User: The target is a bacterial OmpR/PhoB-type domain-containing protein: MNGREVKLTRKEFDLLADLLRNRGRVQRRERLLQRVWGYEYPGETRTVDVHVRRLRKKLGPPADDWIETVVGVGYRVRAGD

The starting nanobody, numbered sequentially along its chain, is: QVQLVESGGGLVQAGGSLRLSCAASGATSSILIMTWFRQAPGKEREFVAAVLWDAGLTTYLPSVKGRFTISRDNAKNTVYLQMSSLKPEDTAVYYCGGLRLTFSTSPELYDYWGQGTQVTVSS

In silico complex, binder last:
Amino acid sequence: MNGREVKLTRKEFDLLADLLRNRGRVQRRERLLQRVWGYEYPGETRTVDVHVRRLRKKLGPPADDWIETVVGVGYRVRAGD
Amino acid sequence: QVQLVESGGGLVQAGGSLRLSCAASGATSSILIMTWFRQAPGKEREFVAAVLWDAGLTTYLPSVKGRFTISRDNAKNTVYLQMSSLKPEDTAVYYCGGLRLTFSTSPELYDYWGQGTQVTVSS
Repeated sequence: MNGREVKLTRKEFDLLADLLRNRGRVQRRERLLQRVWGYEYPGETRTVDVHVRRLRKKLGPPADDWIETVVGVGYRVRAGD
Repeated sequence: QVQLVESGGGLVQAGGSLRLSCAASGATSSILIMTWFRQAPGKEREFVAAVLWDAGLTTYLPSVKGRFTISRDNAKNTVYLQMSSLKPEDTAVYYCGGLRLTFSTSPELYDYWGQGTQVTVSS
């Protein structure tokens, strides 16, 4: 019987935690970049997109349903039903 | 360490209902996601339903959506799977599993599994 293993990098973990902390509310990619990577991080907001893709892959079906892309804006973890 | 114990399985007629329980004990505060899987003989283990422990957010295998409901009781550290409108194809051993997250570039994260509970749906 194989258990499920999920290993997250520091930034993947921090991004997930930020989305969960703000669940129900759309988080703009720029704000996610600032909060998770820092105000002086020189990278582009595409960094957020790459990490969300990695989270979805690593967490599997729950993440595909729970982490929503808001086109042109950013991401949201659903508030729940 | 976390231990998971499933219960509530049994034999039921098609169209019937069962409620499975998954009791968690030990260091349960580190569990983020509780998941039900099932495995029929000769088949791979299949995702059935999951609930986010902190937020009550749920998701389901499409074939059980509308028939199964996952829920939790945080006071008892227990997750439930309410199964309704059961079909013979739902026959399987049902397992609960916990997902824990670690910050690490190394060692394996253990997902804890219970022993499983048999659900048989007769036509």

All structures here are computed rather than measured, as is every verdict on whether a mutation strengthens, weakens or maintains binding.

What does T59Y/F103I/Y110R do?

Reply: The starting nanobody cannot be placed reliably, so the old residues have no assignable contacts. The mutant is a better predicted binder and becomes the parent sequence. In CDR2, Tyr59 rests against target Trp66, Arg78 and Gly80 and hydrogen-bonds to the Arg78 backbone. In CDR3, Arg110 forms a salt bridge with target Glu5, while Ile103 finds no consistent partner. The aromatic contact and the charge pair may both help, but this mutant cannot separate them.

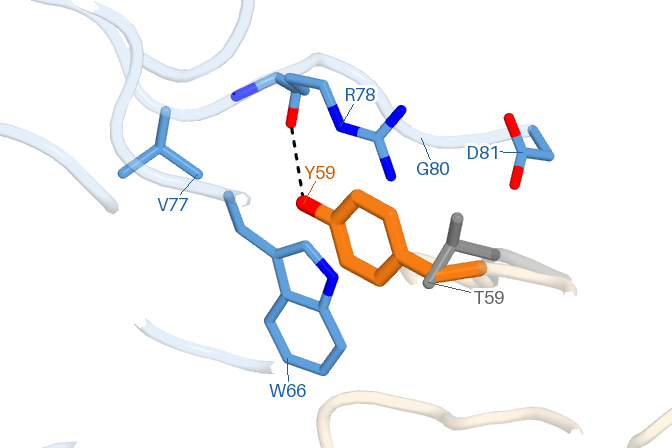
T59Y beside target Trp66, Arg78 and Gly80, with the old side chain gray, the new one orange and target residues blue. These views use one predicted model apiece and draw its polar contacts as dashes; the description keeps to bonds found in a majority of the models.

User: What about A50P/Y112E? Ala50 in CDR2 touches target Trp66, and Tyr112 in CDR3 grazes target Met1 and Gly3.

Reply: The pair is predicted to be strongly deleterious, leaving no reliable binding mode. Proline may distort the strand leading into CDR2, or glutamate may be a poor substitute for the ring. The parent sequence stays.

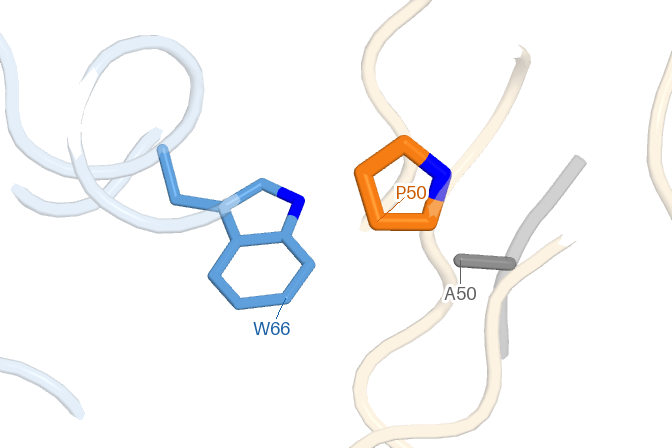
A50P next to target Trp66.

User: And R110V, at the arginine paired with target Glu5?

Reply: This is a poorer predicted binder, with an uncertain placement, and Arg110 is kept. Valine is short and uncharged, so losing the salt bridge is the likely cause.

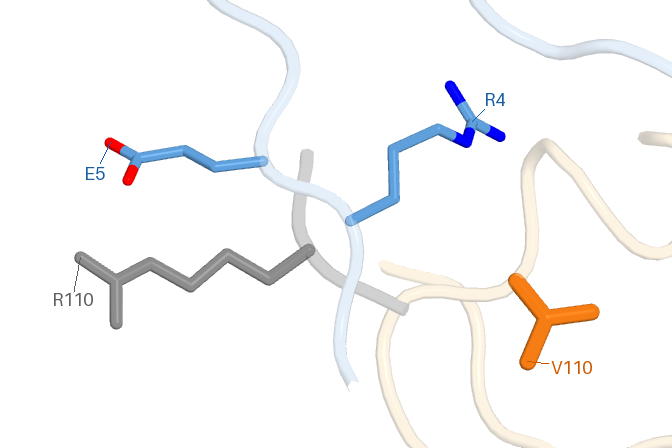
R110V overlaid on the parent pose, near target Arg4 and Glu5.

User: How does L57N/E108T fare? Leu57 in CDR2 contacts target Arg23 and Ala79. Glu108 in CDR3 lies against target Lys7 and the like-charged Glu5.

Reply: It is predicted to be beneficial, and both mutations enter the parent sequence. Asn57 hydrogen-bonds to target Arg23 and the Ala79 backbone. Thr108 still touches Glu5, though binder Leu109 loses its side-chain contact with target Val6. Relief of charge repulsion is a plausible reason for the gain, but the new hydrogen bonds could contribute too.

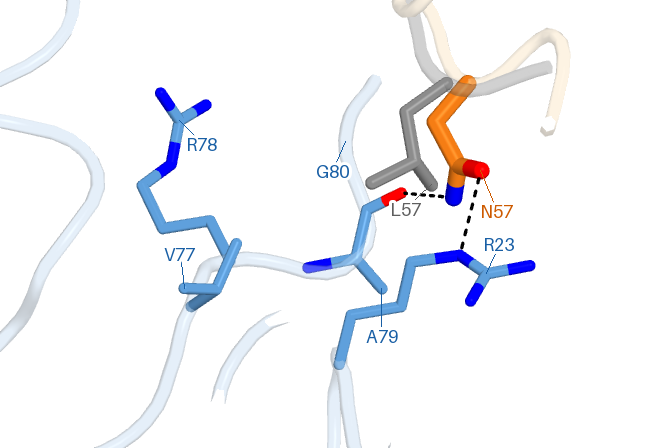
L57N with target Arg23 and Ala79.

User: Next is A55S/Y59W/L109F. Ala55 in CDR2 touches target Arg23, and Tyr59 sits by target Trp66, Arg78 and Gly80. Leu109 in CDR3 meets target Leu8 and Leu59, with a backbone hydrogen bond to Val6.

Reply: The mutant is a much poorer predicted binder and is dropped. No dependable complex emerges. All three side chains grow, so crowding is possible, but none can be singled out.

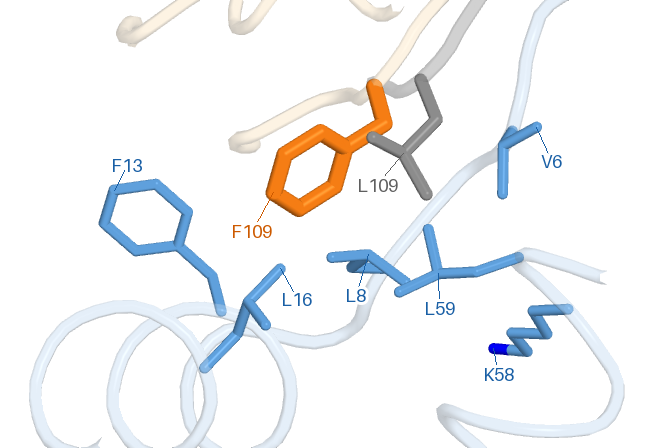
L109F among target Val6, Leu8 and Leu59.

User: What happens with T58K/Y59D? Thr58 in CDR2 pairs backbone to backbone with target Asp81, and Tyr59 lies against target Trp66, Arg78 and Gly80.

Reply: These are predicted to be very harmful together, and the parent sequence stands. The nanobody's position becomes unclear. Aspartate cannot supply the ring's broad surface and puts a negative charge near the target's acidic end, although lysine may share the blame.

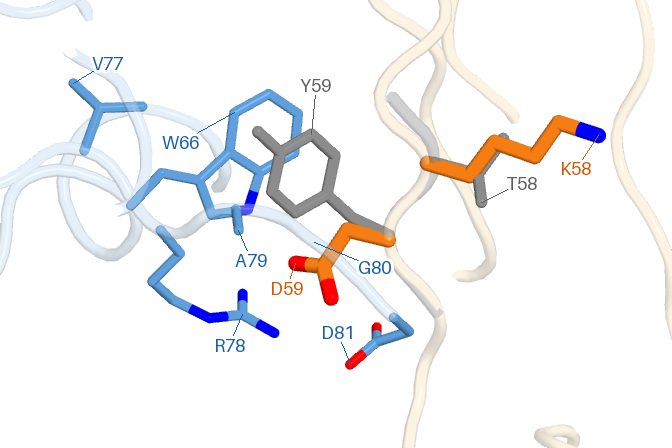
T58K/Y59D overlaid on the parent pose, near target Trp66, Arg78 and Asp81.

User: And A55S/L101P/I103M? Ala55 touches target Arg23, while in this parent Leu101 and Ile103 of CDR3 both contact target Phe13.

Reply: Predicted binding is far poorer, with no trustworthy pose, so none is retained. Proline could reshape CDR3 and disturb the hydrophobic cover over Phe13, but the other mutations confound that reading.

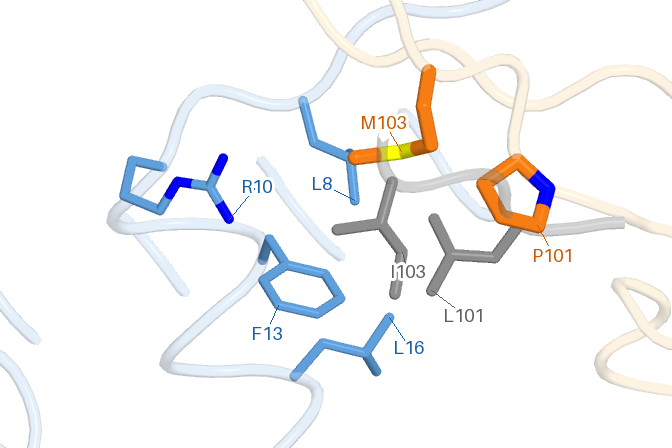
L101P/I103M overlaid on the parent pose, around target Phe13.

User: What if only Leu101, beside target Phe13, changes, as L101Y?

Reply: That is predicted to be deleterious, and leucine stays. The model no longer settles on a placement. An aromatic partner for Phe13 sounds attractive, but the site may suit a compact, flexible aliphatic side chain better than a ring.

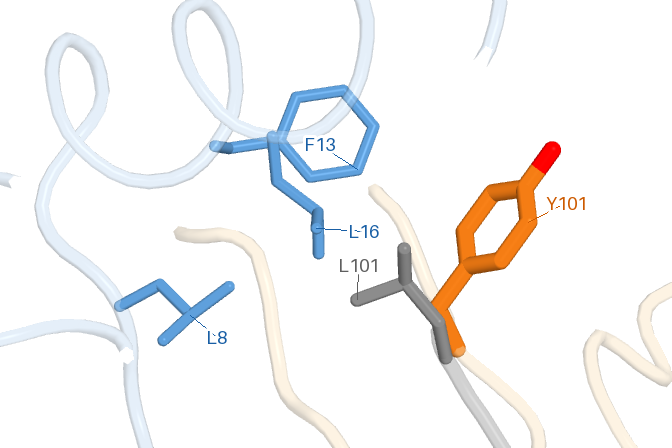
L101Y near target Leu8, Phe13 and Leu16.

User: How about S106A/L109Q? Ser106 in CDR3 only brushes target Lys7, and Leu109 lies against target Leu8 and Leu59.

Reply: The outcome is a much poorer predicted binder without a credible pose, and it is set aside. Glutamine would bring a polar amide into a hydrophobic patch, which seems the likelier problem, though S106A is not tested separately.

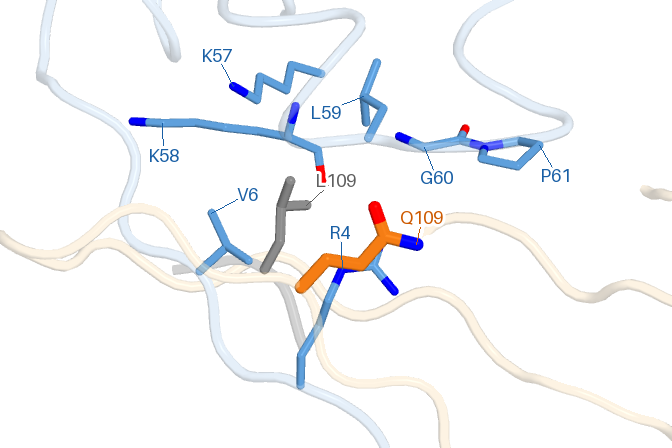
L109Q overlaid on the parent pose, near target Val6, Lys58 and Leu59.

User: What does Y59T/R110Y do? It restores the starting residues in place of the tyrosine by target Trp66, Arg78 and Gly80 and the arginine paired with target Glu5.

Reply: It is predicted to be harmful, so neither reversion is kept. Thr59 touches target Pro62, Asp65 and Trp66, hydrogen-bonding to Asp65, while Tyr110 hardly reaches Glu5. Binder Asn57 trades its hydrogen bonds to target Arg23 and Ala79 for contacts with Trp66 and Arg78, and binder Thr58 releases target Asp81. The shifted CDR2 apparently does not make up for the lost ring contacts and salt bridge.

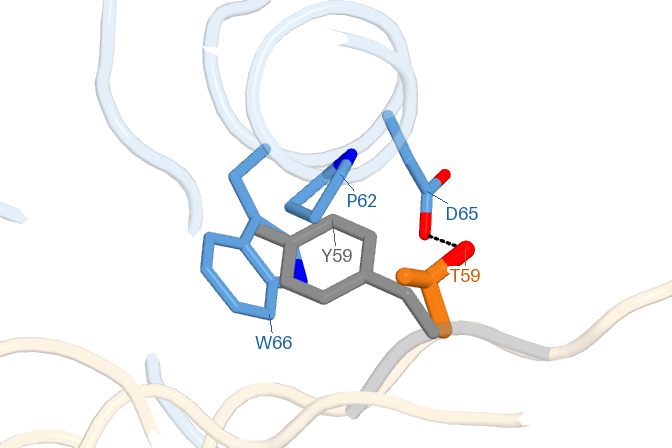
Y59T with target Pro62, Asp65 and Trp66, the old binder overlaid on the new pose.

User: And L109Y alone, at the leucine that meets target Leu8 and Leu59 and bonds to the Val6 backbone?

Reply: Tyrosine is predicted to be severely deleterious, with no well-defined complex, and Leu109 remains. Together with the phenylalanine and glutamine mutants, this suggests a snug hydrophobic site that accommodates neither rings nor polar groups.

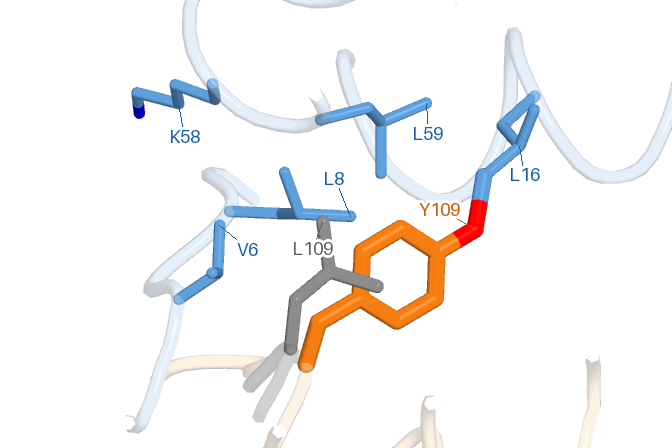
L109Y among target Val6, Leu8 and Leu59.

User: What about D111H? Asp111 in CDR3 makes backbone hydrogen bonds with target Gly3 and Arg4, plus a salt bridge with Arg4.

Reply: This mutant is a much better predicted binder and becomes the parent sequence. His111 keeps the backbone pairing, hydrogen-bonds to the backbone of target Lys58 and touches target Leu59. Binder Tyr112 settles against target Asn2 and Gly3, while binder Trp113 loses contact with Asn2 and binder Asn57 its bond to target Arg23. Linking the target's strand to its helix seems worth more than the salt bridge.

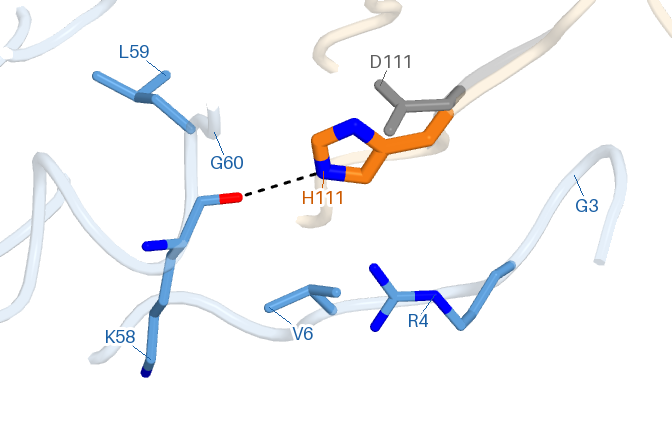
D111H between target Arg4, Lys58 and Leu59.

User: How does R110Y do on its own? Arg110 now touches target Gly3 and bonds to its backbone, besides pairing with target Glu5.

Reply: It is predicted to be highly harmful, and arginine stays. Tyr110 touches Glu5 but offers no complementary charge. Elsewhere, a few contacts appear, but the binder loses those from Leu52, Ala55 and Pro107 to target Trp66, Arg23 and Leu8, respectively. As with valine, the missing positive charge probably matters most.

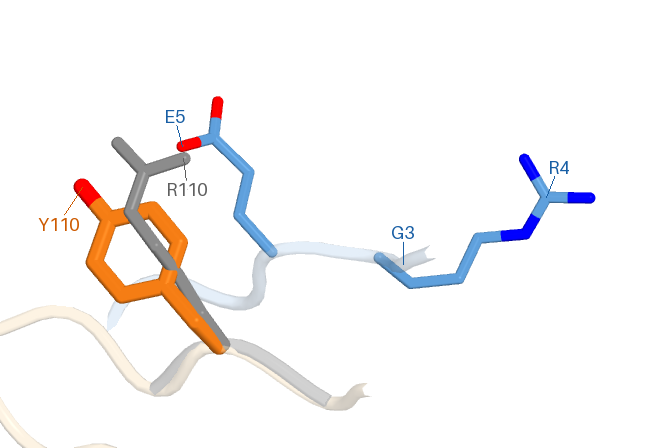
R110Y beside target Gly3, Arg4 and Glu5.

User: And N57L/H111Y? Asn57 touches target Ala79 and bonds to its backbone. His111 pairs with target Gly3 and Arg4 and reaches Lys58 and Leu59.

Reply: The combination is predicted to be helpful and is adopted as the parent sequence. Leu57 keeps the Ala79 contact without the hydrogen bond. Tyr111 preserves the bonds to the Gly3, Arg4 and Lys58 backbones and now leans on target Arg4 and Val6 instead of Leu59. Binder Leu52 also gains target Leu20. The larger ring may fill this space better, but its share of the gain is not isolated.

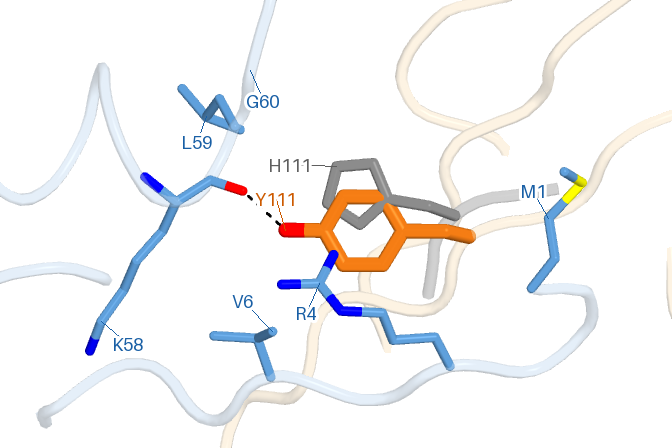
H111Y with target Arg4, Val6 and Lys58.

User: What does A55Q do, where alanine touches target Arg23?

Reply: It gives a poorer predicted binder, so Ala55 is retained. Gln55 still touches Arg23 but adds no hydrogen bond. Binder Phe47 and Ala50 pick up target Trp66, while binder Leu99 loses target Leu59. The longer side chain may nudge the nanobody out of position, though the contacts do not settle this.

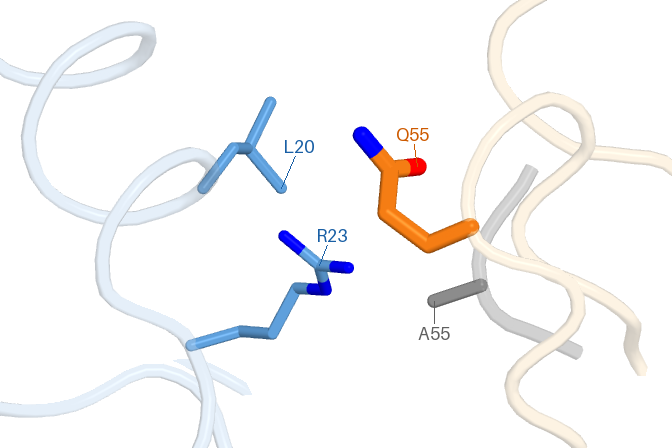
A55Q near target Leu20 and Arg23.

User: How about A55T/Y111N? Ala55 sits by target Arg23, and Tyr111 rests on target Arg4 and Val6 while bonding to the Gly3, Arg4 and Lys58 backbones.

Reply: This pair is predicted to be markedly deleterious and is not carried forward. Thr55 keeps the Arg23 contact, but Asn111 holds only the backbone pairing with Gly3 and Arg4. Binder Leu52 also leaves target Leu20. Asparagine, like the original aspartate, is probably too short to reach Lys58, although threonine may add to the loss.

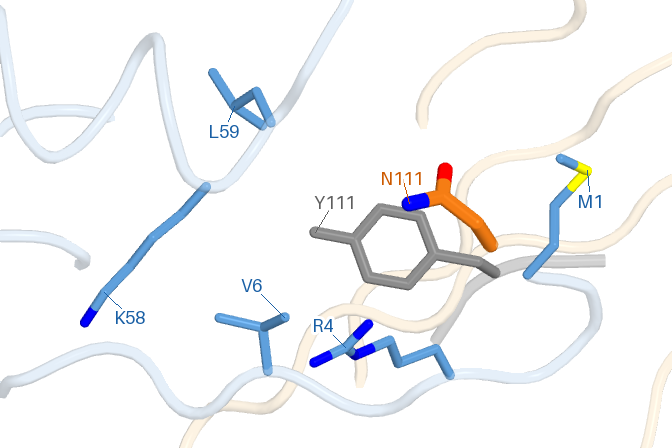
Y111N near target Arg4, Val6 and Lys58.

User: And L32W? Leu32 in CDR1 only skims target Leu16, Leu20 and Leu59.

Reply: The mutant is a far poorer predicted binder, and leucine stays. Trp32 does engage those leucines, and binder Phe37 and Ala50 gain contacts. However, binder Leu52, Ala55 and Leu99 part from target Leu20, Arg23 and Leu59, respectively. The bulky ring may act as a wedge, gaining contact at its neighbors' expense.

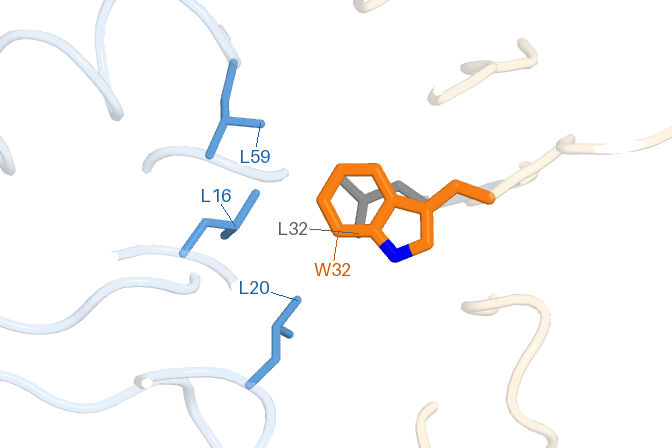
L32W against target Leu16, Leu20 and Leu59.

User: What about Y59T/T108I? Tyr59 contacts target Trp66, Arg78 and Gly80, and Thr108 touches target Glu5.

Reply: These are predicted to be very harmful, leaving the parent sequence unchanged. Ile108 still touches Glu5. Thr59 again turns to target Pro62, Asp65 and Trp66, and binder Leu57 picks up Trp66 and Arg78. Binder Thr58 and Tyr60 lose their hydrogen bonds to target Asp81. Tyrosine likely holds this segment in register, though isoleucine's effect is not separated.

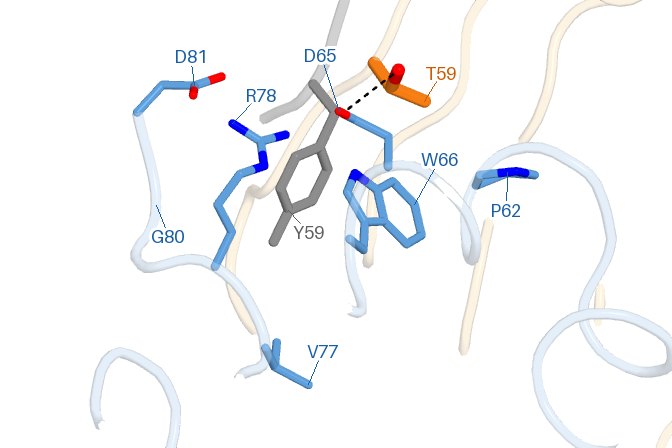
Y59T with target Pro62, Asp65, Trp66 and Arg78.

User: Which design is best overall, and what does this target want?

Reply: The best is the parent sequence formed by N57L/H111Y. It differs from the start by T59Y/F103I/E108T/Y110R/D111Y and is a far better predicted binder, with a confidently modelled interface: QVQLVESGGGLVQAGGSLRLSCAASGATSSILIMTWFRQAPGKEREFVAAVLWDAGLTYYLPSVKGRFTISRDNAKNTVYLQMSSLKPEDTAVYYCGGLRLTISTSPTLRYYWGQGTQVTVSS

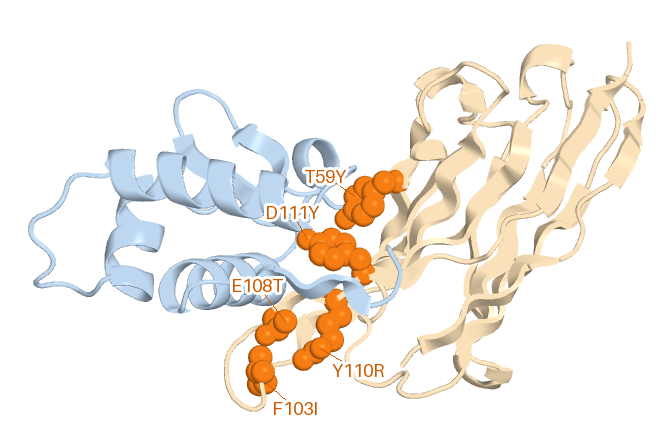
The final complex, with the target pale blue, the binder pale orange and side chains that differ from the start as orange spheres.

The predictions favor a CDR3 that runs along the target's N-terminal strand, with binder Pro107, Leu109 and Tyr111 pairing with the backbone of target Leu8, Val6, Arg4 and Gly3. Binder position 110 wants arginine opposite target Glu5, and neighboring 108 may do best without a negative charge. Position 111 favors a ring that can hydrogen-bond to the target's Lys58 backbone, such as tyrosine or histidine. Leucine suits binder 109, against target Leu8 and Leu59, and binder 101, which joins Ile103 over target Phe13.

Around CDR2, the predictions favor Tyr59 against target Trp66, Arg78 and Gly80, with binder Thr58, Tyr60 and Lys65 holding target Asp81. Small Ala55 fits beside target Arg23, while position 57 takes leucine or asparagine in improved designs.

They disfavor extra bulk at binder positions 32, 55, 101 and 109 and loss of the positive charge at 110. Mutants with short polar residues at 59 or 111, or proline at 50 or 101, also fare poorly, though always alongside other mutations.